Interviewer: The target is dynactin subunit 5 from Fistulifera solaris: MTENDETNDETNDYIVTTTSHCYISRRATLANAAQMELKGRSVIQEGVQLHATRIGRFTHIQSHTTIQAPTAGETLIPVTIGSHTWMGGHVQSHAAAIGSCCHIGDHVRLGERVILKDAVIIAPHVHIPADTVIPPFTYVSANGNWKELPPAILVELQEQCQNYYYHEFRAHKESI

The starting nanobody, numbered sequentially rather than by an antibody scheme, is: EVQLVESGGGLVQAGGSLRLSCVASGITLGNFESAWYRQPPGNERDWVATIFGKFTFYADSVKGRFTVSRDNAKNTLYLQMNSLEPEDTATYYCWDARHSIWGQGTLVTVSS

The predicted pose of the binder on its target:
């Protein structure tokens, strides 16, 4: 960076991590940095609020989503989110853990100590009550029905997050 | 600008069929999650159908009567509605997960 930081900040919407190649919006809030970890190639959009969160690779969190560890007495335990997971916009999560290859729709609310296992798809506007454990390969519809997902869905979930990073987000960012 | 535009709604007699379209512009739908929702008069939006890659899922009330599909060459999501019932009367909305965006809706009225 050879220019004054004051002039560059208005035109640069994202911090790019040098080793892990994550894109973090300058309008996102990452609290308790000592307990934060992003393993790589993940995109954190504007208005996202992360508190003590560890995130795998190719995991993307859309605008205005809040992720906070569940309230468990005075001890804060970091939230883990796996790899290849899509978190929609305006999600409010108090989950203890979210697996890999999950796809969480917009405006989903995850209650205290919720655990989402791997390959869980949640429709928009769903509320998952506190202490719920959703088993792997589960689709949760807006009407509250749980349906089993075929194992082949795993490749689709992984590819969507990889394609988003390389072919949608980065491609759009570089063309501007 | 990103937008979704629904069309194909209208008035139809019970037992009839309609095909709704949702054209995306400013984005590519691709294989990402897309869905149809409906809002009956005076009620909350209800989920109707989801397409995720090549996989489709349906609300119990429409299974076997409705079919969701996507034509990536036309960047368009479809909802084929057969054996329509008065209870299917609603404004139908499409939704795109990647951009967290809703269409403006198209009204379907099913008369007895």
């Amino acid at each position: 960076m050879t220019e004054n930081d004051e002039t560059n900040d208005e035109t640069n919407d994202y911090i790019v991590t040098t080793t892990s190649h994550c894109y973090i919006s300058r309008r996102a809030t990452l609290a308790n940095a000592a307990q934060m970890e992003l393993k790589g190639r993940s995109v954190i959009q504007e208005g996202v609020q992360l508190h003590a969160t560890r995130i795998g690779r190719f995991t993307h969190i859309q605008s205005h989503t809040t992720i906070q560890a569940p309230t468990a007495g005075e001890t804060l335990i970091p939230v883990t989110i796996g790899s290849h997971t899509w978190m929609g916009g305006h999600v409010q999560s108090h989950a203890a853990a979210i697996g890999s290859c999950c796809h969480i729709g917009d405006h989903v609310r995850l209650g205290e100590r919720v655990i989402l296992k791997d390959a869980v798809i949640i429709a928009p506007h769903v509320h998952i009550p506190a202490d719920t454990v959703i088993p792997p390969f589960t689709y949760v519809s807006a009407n509250g029905n749980w349906k089993e997902l075929p194992p082949a869905i795993l490749v689709e979930l992984q590819e969507q997050c990889q394609n988003y990073y390389y072919h949608e987000f980065r491609a759009h960012k570089e063309s501007i | 600008e990103v937008q979704l535009v629904e069309s194909g709604g209208g008035l139809v007699q019970a037992g009839g069929s309609l095909r709704l379209s949702c054209v995306a512009s400013g984005i590519t739908l691709g294989n990402f999650e897309s869905a149809w929702y409906r809002q009956p008069p005076g009620n909350e939006r209800d989920w109707v159908a989801t397409i995720f890659g090549k996989f489709t899922f349906y609300a119990d009330s429409v299974k076997g009567r409705f079919t969701v599909s996507r034509d990536n060459a036309k960047n368009t999501l479809y909802l084929q509605m057969n054996s329509l019932e008065p209870e299917d009367t609603a404004t139908y909305y499409c939704w795109d997960a990647r951009h967290s965006i809703w269409g403006q809706g198209t009204l379907v009225t099913v008369s007895s």

Designer: All structures and binding changes here come from a prediction model and its score, not from lab measurements.

Interviewer: What does F32S/F52H/G53H/R98Y do to the nanobody?

Designer: It makes a far poorer predicted binder, with no reliable placement on the target. The edits remove Phe32 and Phe52, which both lie against target His103 and Gln160, and Arg98's salt bridge to target Glu168. Any of the changes could be responsible.

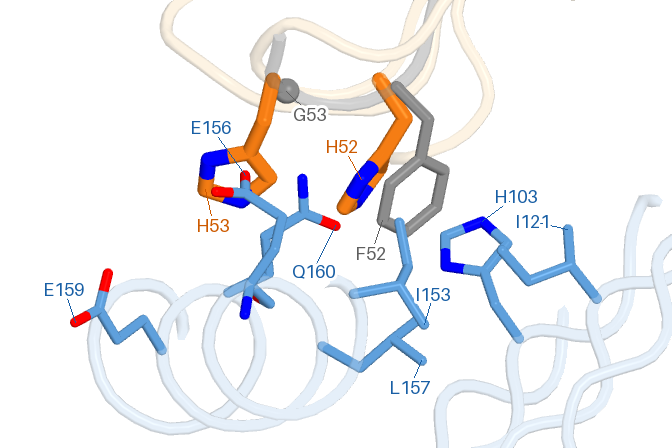
F52H and G53H, overlaid on the parent's pose near target His103, Ile121 and Glu156, with old side chains gray, new ones orange and target residues blue. Here and below, any dashes link polar atoms that lie close in one sampled model; a bond that most other predictions lack is treated as absent in the text.

Interviewer: And F57I, in CDR2?

Designer: That is superior by the score and becomes the parent sequence. Phe57 rests against target Leu149, while Ile57 also reaches target Tyr139 and Lys147. The compact, branched side chain seems to fit better among them.

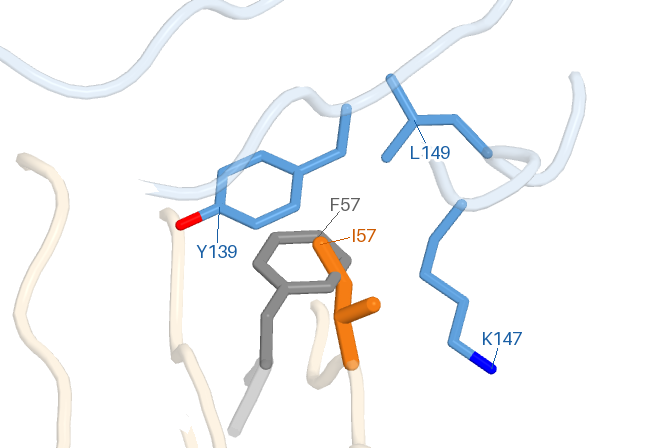
F57I beside target Tyr139, Lys147 and Leu149.

Interviewer: How does E33L/F52H/W95M/R98W fare?

Designer: It is far inferior by the score, and the model cannot settle on a complex. At stake are Glu33's hydrogen bond to target Tyr139, Phe52's broad hydrophobic contact, Trp95's contact with target Ala123 and Pro124, and Arg98's salt bridge. Their effects cannot be separated here.

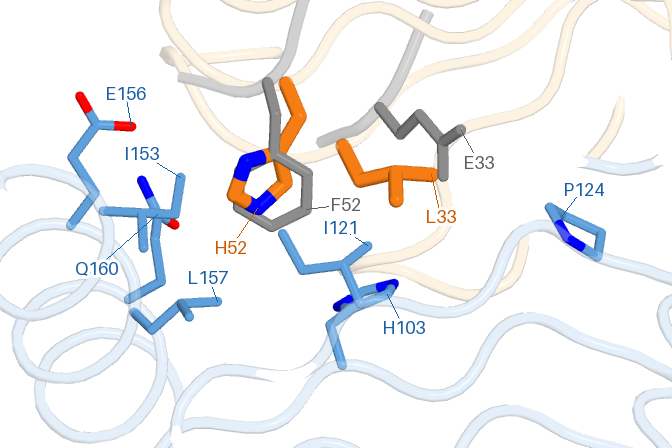
F52H and E33L near target His103, Ile121 and Gln160.

Interviewer: What about T50Y alone?

Designer: The result is a far poorer predicted binder. In the parent sequence, CDR2's Thr50 sits against target Tyr139 and hydrogen-bonds to it. Tyrosine also has a hydroxyl, but holds it much farther out on a bulky ring, and no dependable pose emerges.

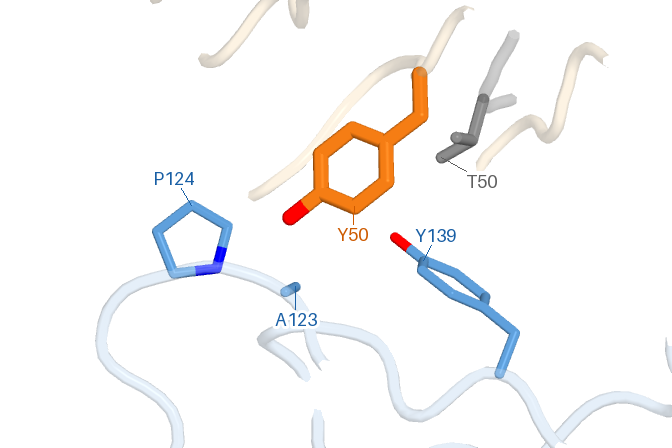
T50Y near target Ala123, Pro124 and Tyr139.

Interviewer: What happens with R98V, in CDR3?

Designer: It is inferior by the score. Val98 makes nonpolar contact with target Trp86 and Tyr164, but the salt bridge to target Glu168 goes, as does Trp95's contact with target Ala123. The new packing apparently does not make up for the lost charge pair.

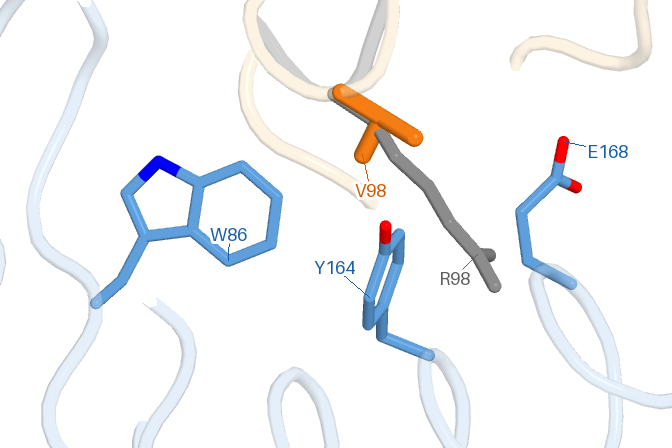
R98V near target Trp86, Tyr164 and Glu168, with the old binder overlaid on the new pose.

Interviewer: And T50I?

Designer: This is a far poorer predicted binder, without a trustworthy pose. Isoleucine branches like threonine, but it is larger and cannot hydrogen-bond to target Tyr139. Either difference could matter.

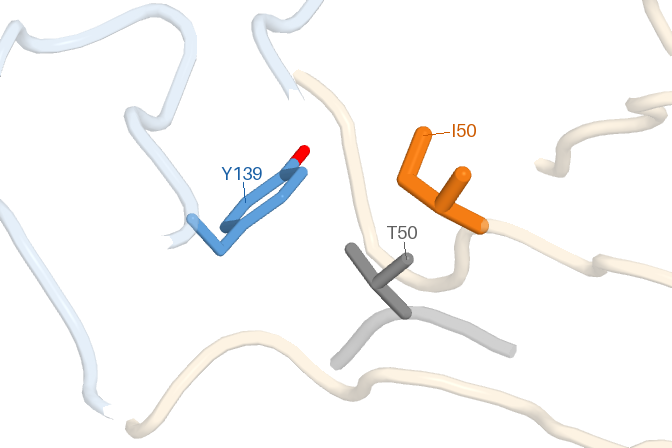
T50I beside target Tyr139.

Interviewer: Where does S100R lead?

Designer: To a poorer predicted binder. Ser100, in CDR3, only grazes target Asp106, Pro124 and His125 in the parent sequence. Arg100 leans against Asp106 without forming a salt bridge, and Trp95 loses target Ala123. A nearby opposite charge does not guarantee a useful pairing.

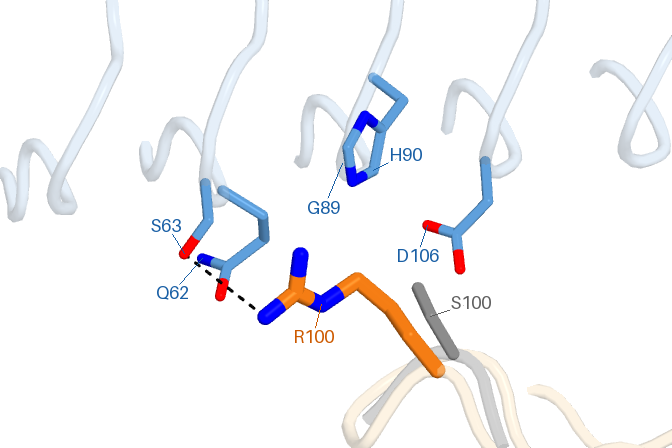
S100R near target His90 and Asp106, with the old binder overlaid on the new pose.

Interviewer: What does T50W give?

Designer: A design far inferior by the score, which the model cannot place with confidence. Tryptophan, like tyrosine and isoleucine, is larger than threonine and lacks its short-reach hydroxyl. I infer that the spot beside target Tyr139 needs a small hydrogen-bonding residue.

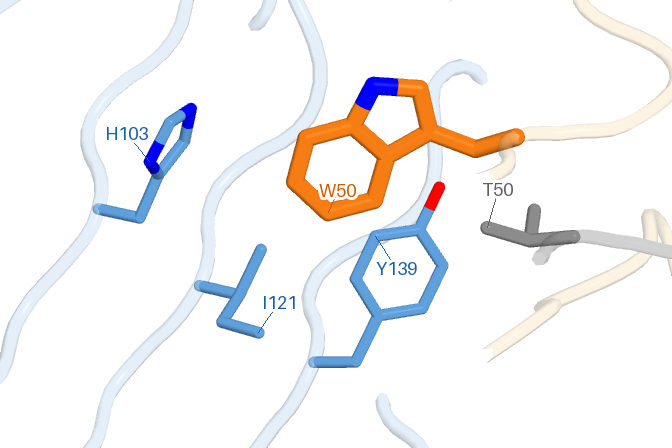
T50W near target His103, Ile121 and Tyr139.

Interviewer: How about G53K, in CDR2?

Designer: It is a better predicted binder and takes over as the parent sequence. Gly53 hardly meets target Glu156, whereas Lys53 lies along it and gains a backbone hydrogen bond. Lysine also suits this acidic stretch of helix.

The binder shifts as well. Its Glu33 trades target Tyr139 for hydrogen bonds to His103 and Gln160, its Phe52 picks up Tyr139, and its Tyr37 loses a hydrogen bond to the backbone of target Ala142. The gain may partly reflect this repositioning.

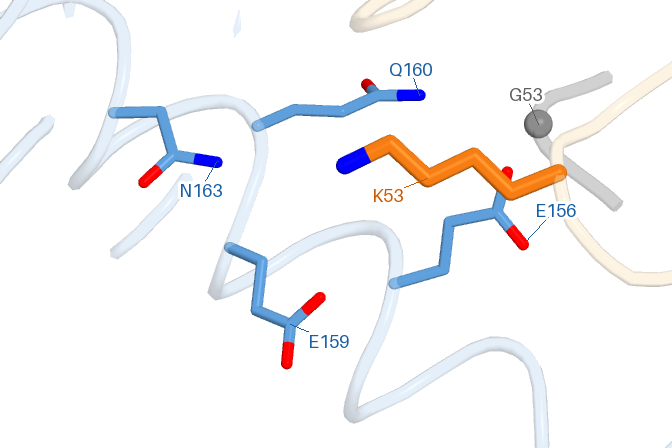
G53K near target Glu156, Glu159 and Gln160.

Interviewer: What comes of E33L/F52L/K54S/Y58E?

Designer: The combination is superior by the score, so it is the new parent sequence. Leu33, in CDR1, replaces Glu33's hydrogen bonds with packing against target His103 and a backbone hydrogen bond to Gln160. Leu52 gives up target Ile121 and Tyr139, keeps Ile153 and Glu156, and adds Leu157.

Lys54 only brushes target Glu156, but Ser54 hydrogen-bonds to it, including through the backbone, and neighboring Phe55 gains a backbone bond there too. Position 58 stays marginal, and Ser100 loses some contact with target Asp106. A closer grip on the helix is a plausible explanation, though no single edit can take the credit.

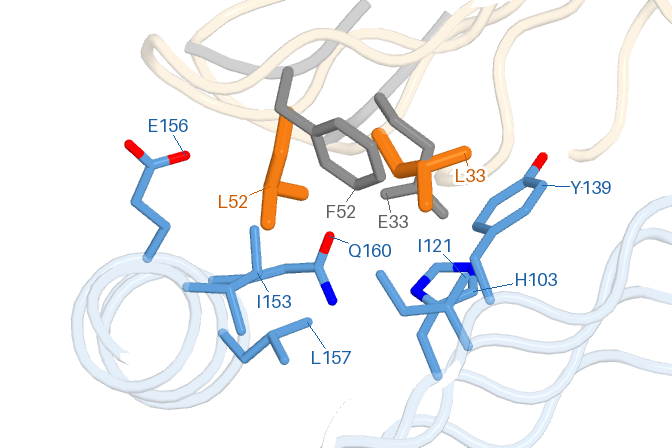
F52L and E33L near target His103, Ile153, Leu157 and Gln160.

Interviewer: And the step with F32L/L52V/S54K/R98Q?

Designer: It yields a far poorer predicted binder. Leu32 leaves target Trp86 and His103, Val52 no longer reaches Glu156 or Leu157, and Lys54 finds no lasting partner. Neutral Gln98 cannot keep the salt bridge to target Glu168. Lys53 forms one with target Glu156, but that apparently cannot offset so many losses.

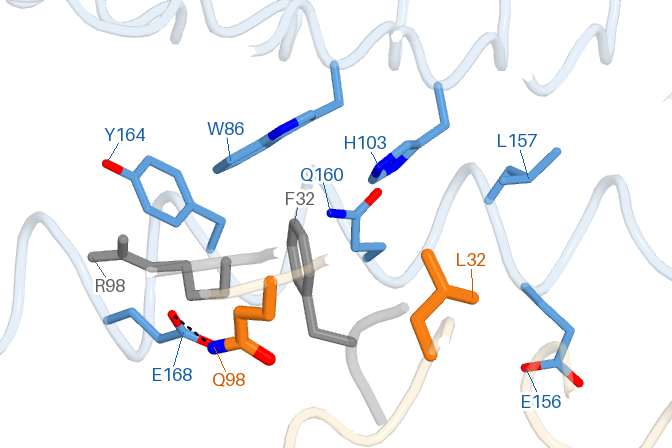
R98Q and F32L near target Trp86, His103 and Glu168.

Interviewer: What about S100K?

Designer: By the score, it is far inferior. In this parent sequence Ser100 hydrogen-bonds to target Asp106, and Lys100 merely rests against it. Neither lysine nor arginine makes a salt bridge here, so long side chains may fit badly, although the contacts do not explain so large a drop.

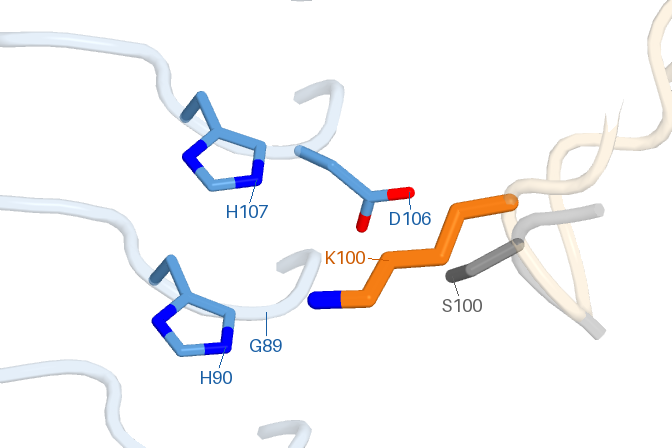
S100K near target His90, Asp106 and His107.

Interviewer: How does F32V turn out?

Designer: It is a far poorer predicted binder. Phe32, in CDR1, spans target Trp86, His103 and Gln160, while Val32 only skims Gln160. Glu58 gains a backbone hydrogen bond to target Lys147, but valine seems too short to replace the ring.

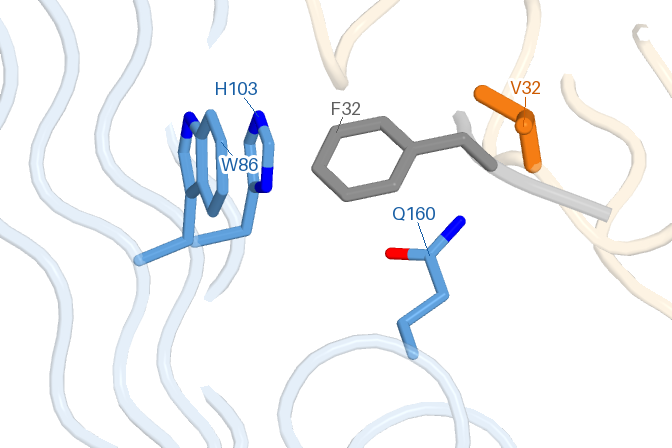
F32V near target Trp86, His103 and Gln160.

Interviewer: And F32Y/S54A/F55Y/A59I?

Designer: That set is far inferior by the score. Tyr32 moves off target Trp86 and His103 toward Asn163 and Glu168. Ala54 keeps the backbone bond to target Glu156 but has no hydroxyl to offer. Tyr55 loses target Leu149 and Ile153, Ile59 has no stable contact, and Leu52 slips off target Glu156 and Leu157. The added hydroxyls on the rings may suit these sites poorly, but this step cannot isolate that.

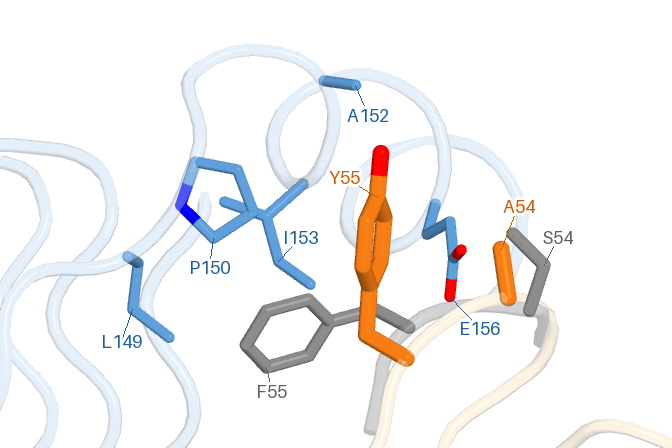
F55Y and S54A near target Leu149, Ile153 and Glu156.

Interviewer: What does F55G do?

Designer: It gives a far poorer predicted binder. Phe55 covers a hydrophobic patch of target Leu149, Pro150 and Ile153, and Gly55 holds on to nothing. The binder moves, with Phe32 losing target Trp86 and Leu33 losing His103 and Gln160. This suggests the CDR2 ring helps position CDR1 as well.

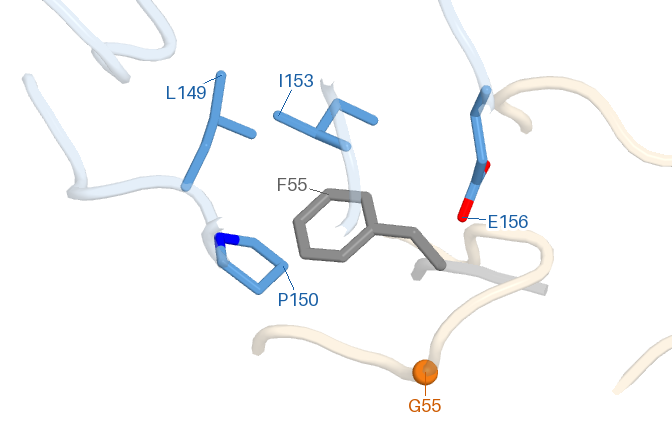
F55G near target Leu149, Pro150 and Ile153.

Interviewer: What about L33A?

Designer: The score ranks it far inferior. Ala33 scarcely reaches target His103 and Gln160, both of which Leu33 engages. The pose changes, Trp47 and Thr50 lose their hydrogen bonds to target Tyr139, and Lys63 ends up near the like-charged target Lys147. Leucine's bulk probably helps keep the binder seated.

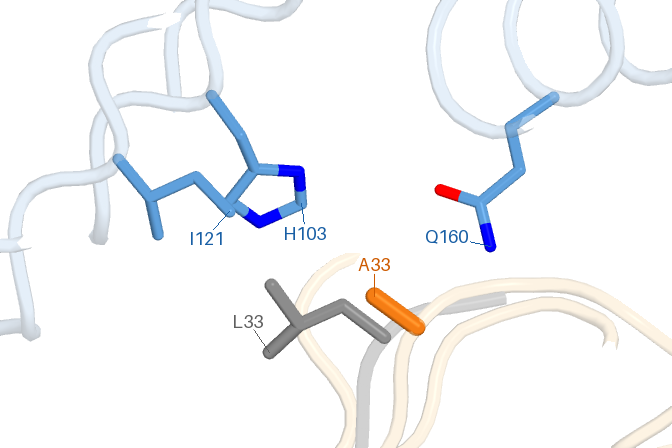
L33A near target His103, Ile121 and Gln160.

Interviewer: And F32T?

Designer: It is a poorer predicted binder. Like valine, Thr32 loses target Trp86 and His103 and makes only glancing contact with Gln160, again pointing to the value of the ring. The contacts do not show why threonine costs less than valine.

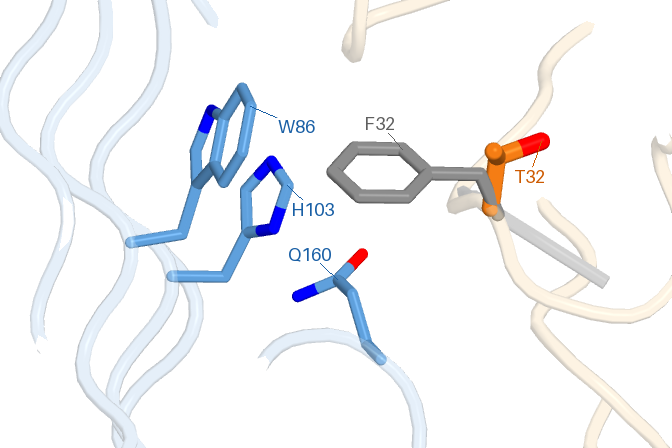
F32T near target Trp86, His103 and Gln160.

Interviewer: How does F32R/K53N/I57Y/E58D fare?

Designer: It is far inferior by the score, with no credible complex. It removes Phe32's ring, Ile57's fit against target Tyr139 and Lys147, and the charge of Lys53, which pairs with target Glu159 in the parent sequence. Glu58 has little contact to lose, but blame cannot be assigned to any one edit.

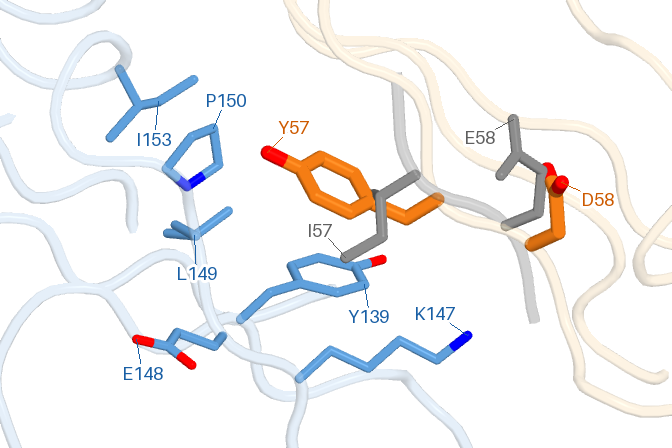
I57Y and E58D near target Tyr139, Lys147 and Leu149.

Interviewer: Which design is best overall?

Designer: The one carrying E33L/F52L/G53K/K54S/F57I/Y58E. It is a far better predicted binder than the start, and its interface is modelled with confidence: EVQLVESGGGLVQAGGSLRLSCVASGITLGNFLSAWYRQPPGNERDWVATILKSFTIEADSVKGRFTVSRDNAKNTLYLQMNSLEPEDTATYYCWDARHSIWGQGTLVTVSS

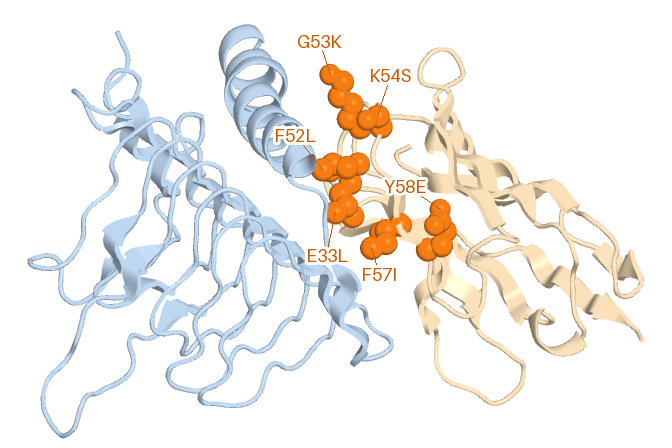
The final complex, with the target pale blue, the binder pale orange and side chains that differ from the start as orange spheres.

Interviewer: What does this target want from a binder?

Designer: The predictions favor hydrophobic side chains of the right size. Binder Phe32 and Leu33 cover the area around target Trp86, His103 and Gln160, Phe55 covers Leu149, Pro150 and Ile153, and Ile57 fits against Tyr139 and Lys147. Leu52 meets target Ile153 and Leu157, though its benefit is never isolated.

They also favor well-placed polar partners: binder Thr50 for target Tyr139, Lys53 and Ser54 for the acidic helix at Glu156 and Glu159, Arg98 for Glu168, and a small Ser100 for Asp106. Binder Trp47 and Asp60 add framework contacts around target Tyr139 and Lys147, but go untested.

The predictions argue against shrinking binder positions 32, 33 or 55, enlarging position 50, dropping the positive charge at 98, or putting a long basic side chain at 100.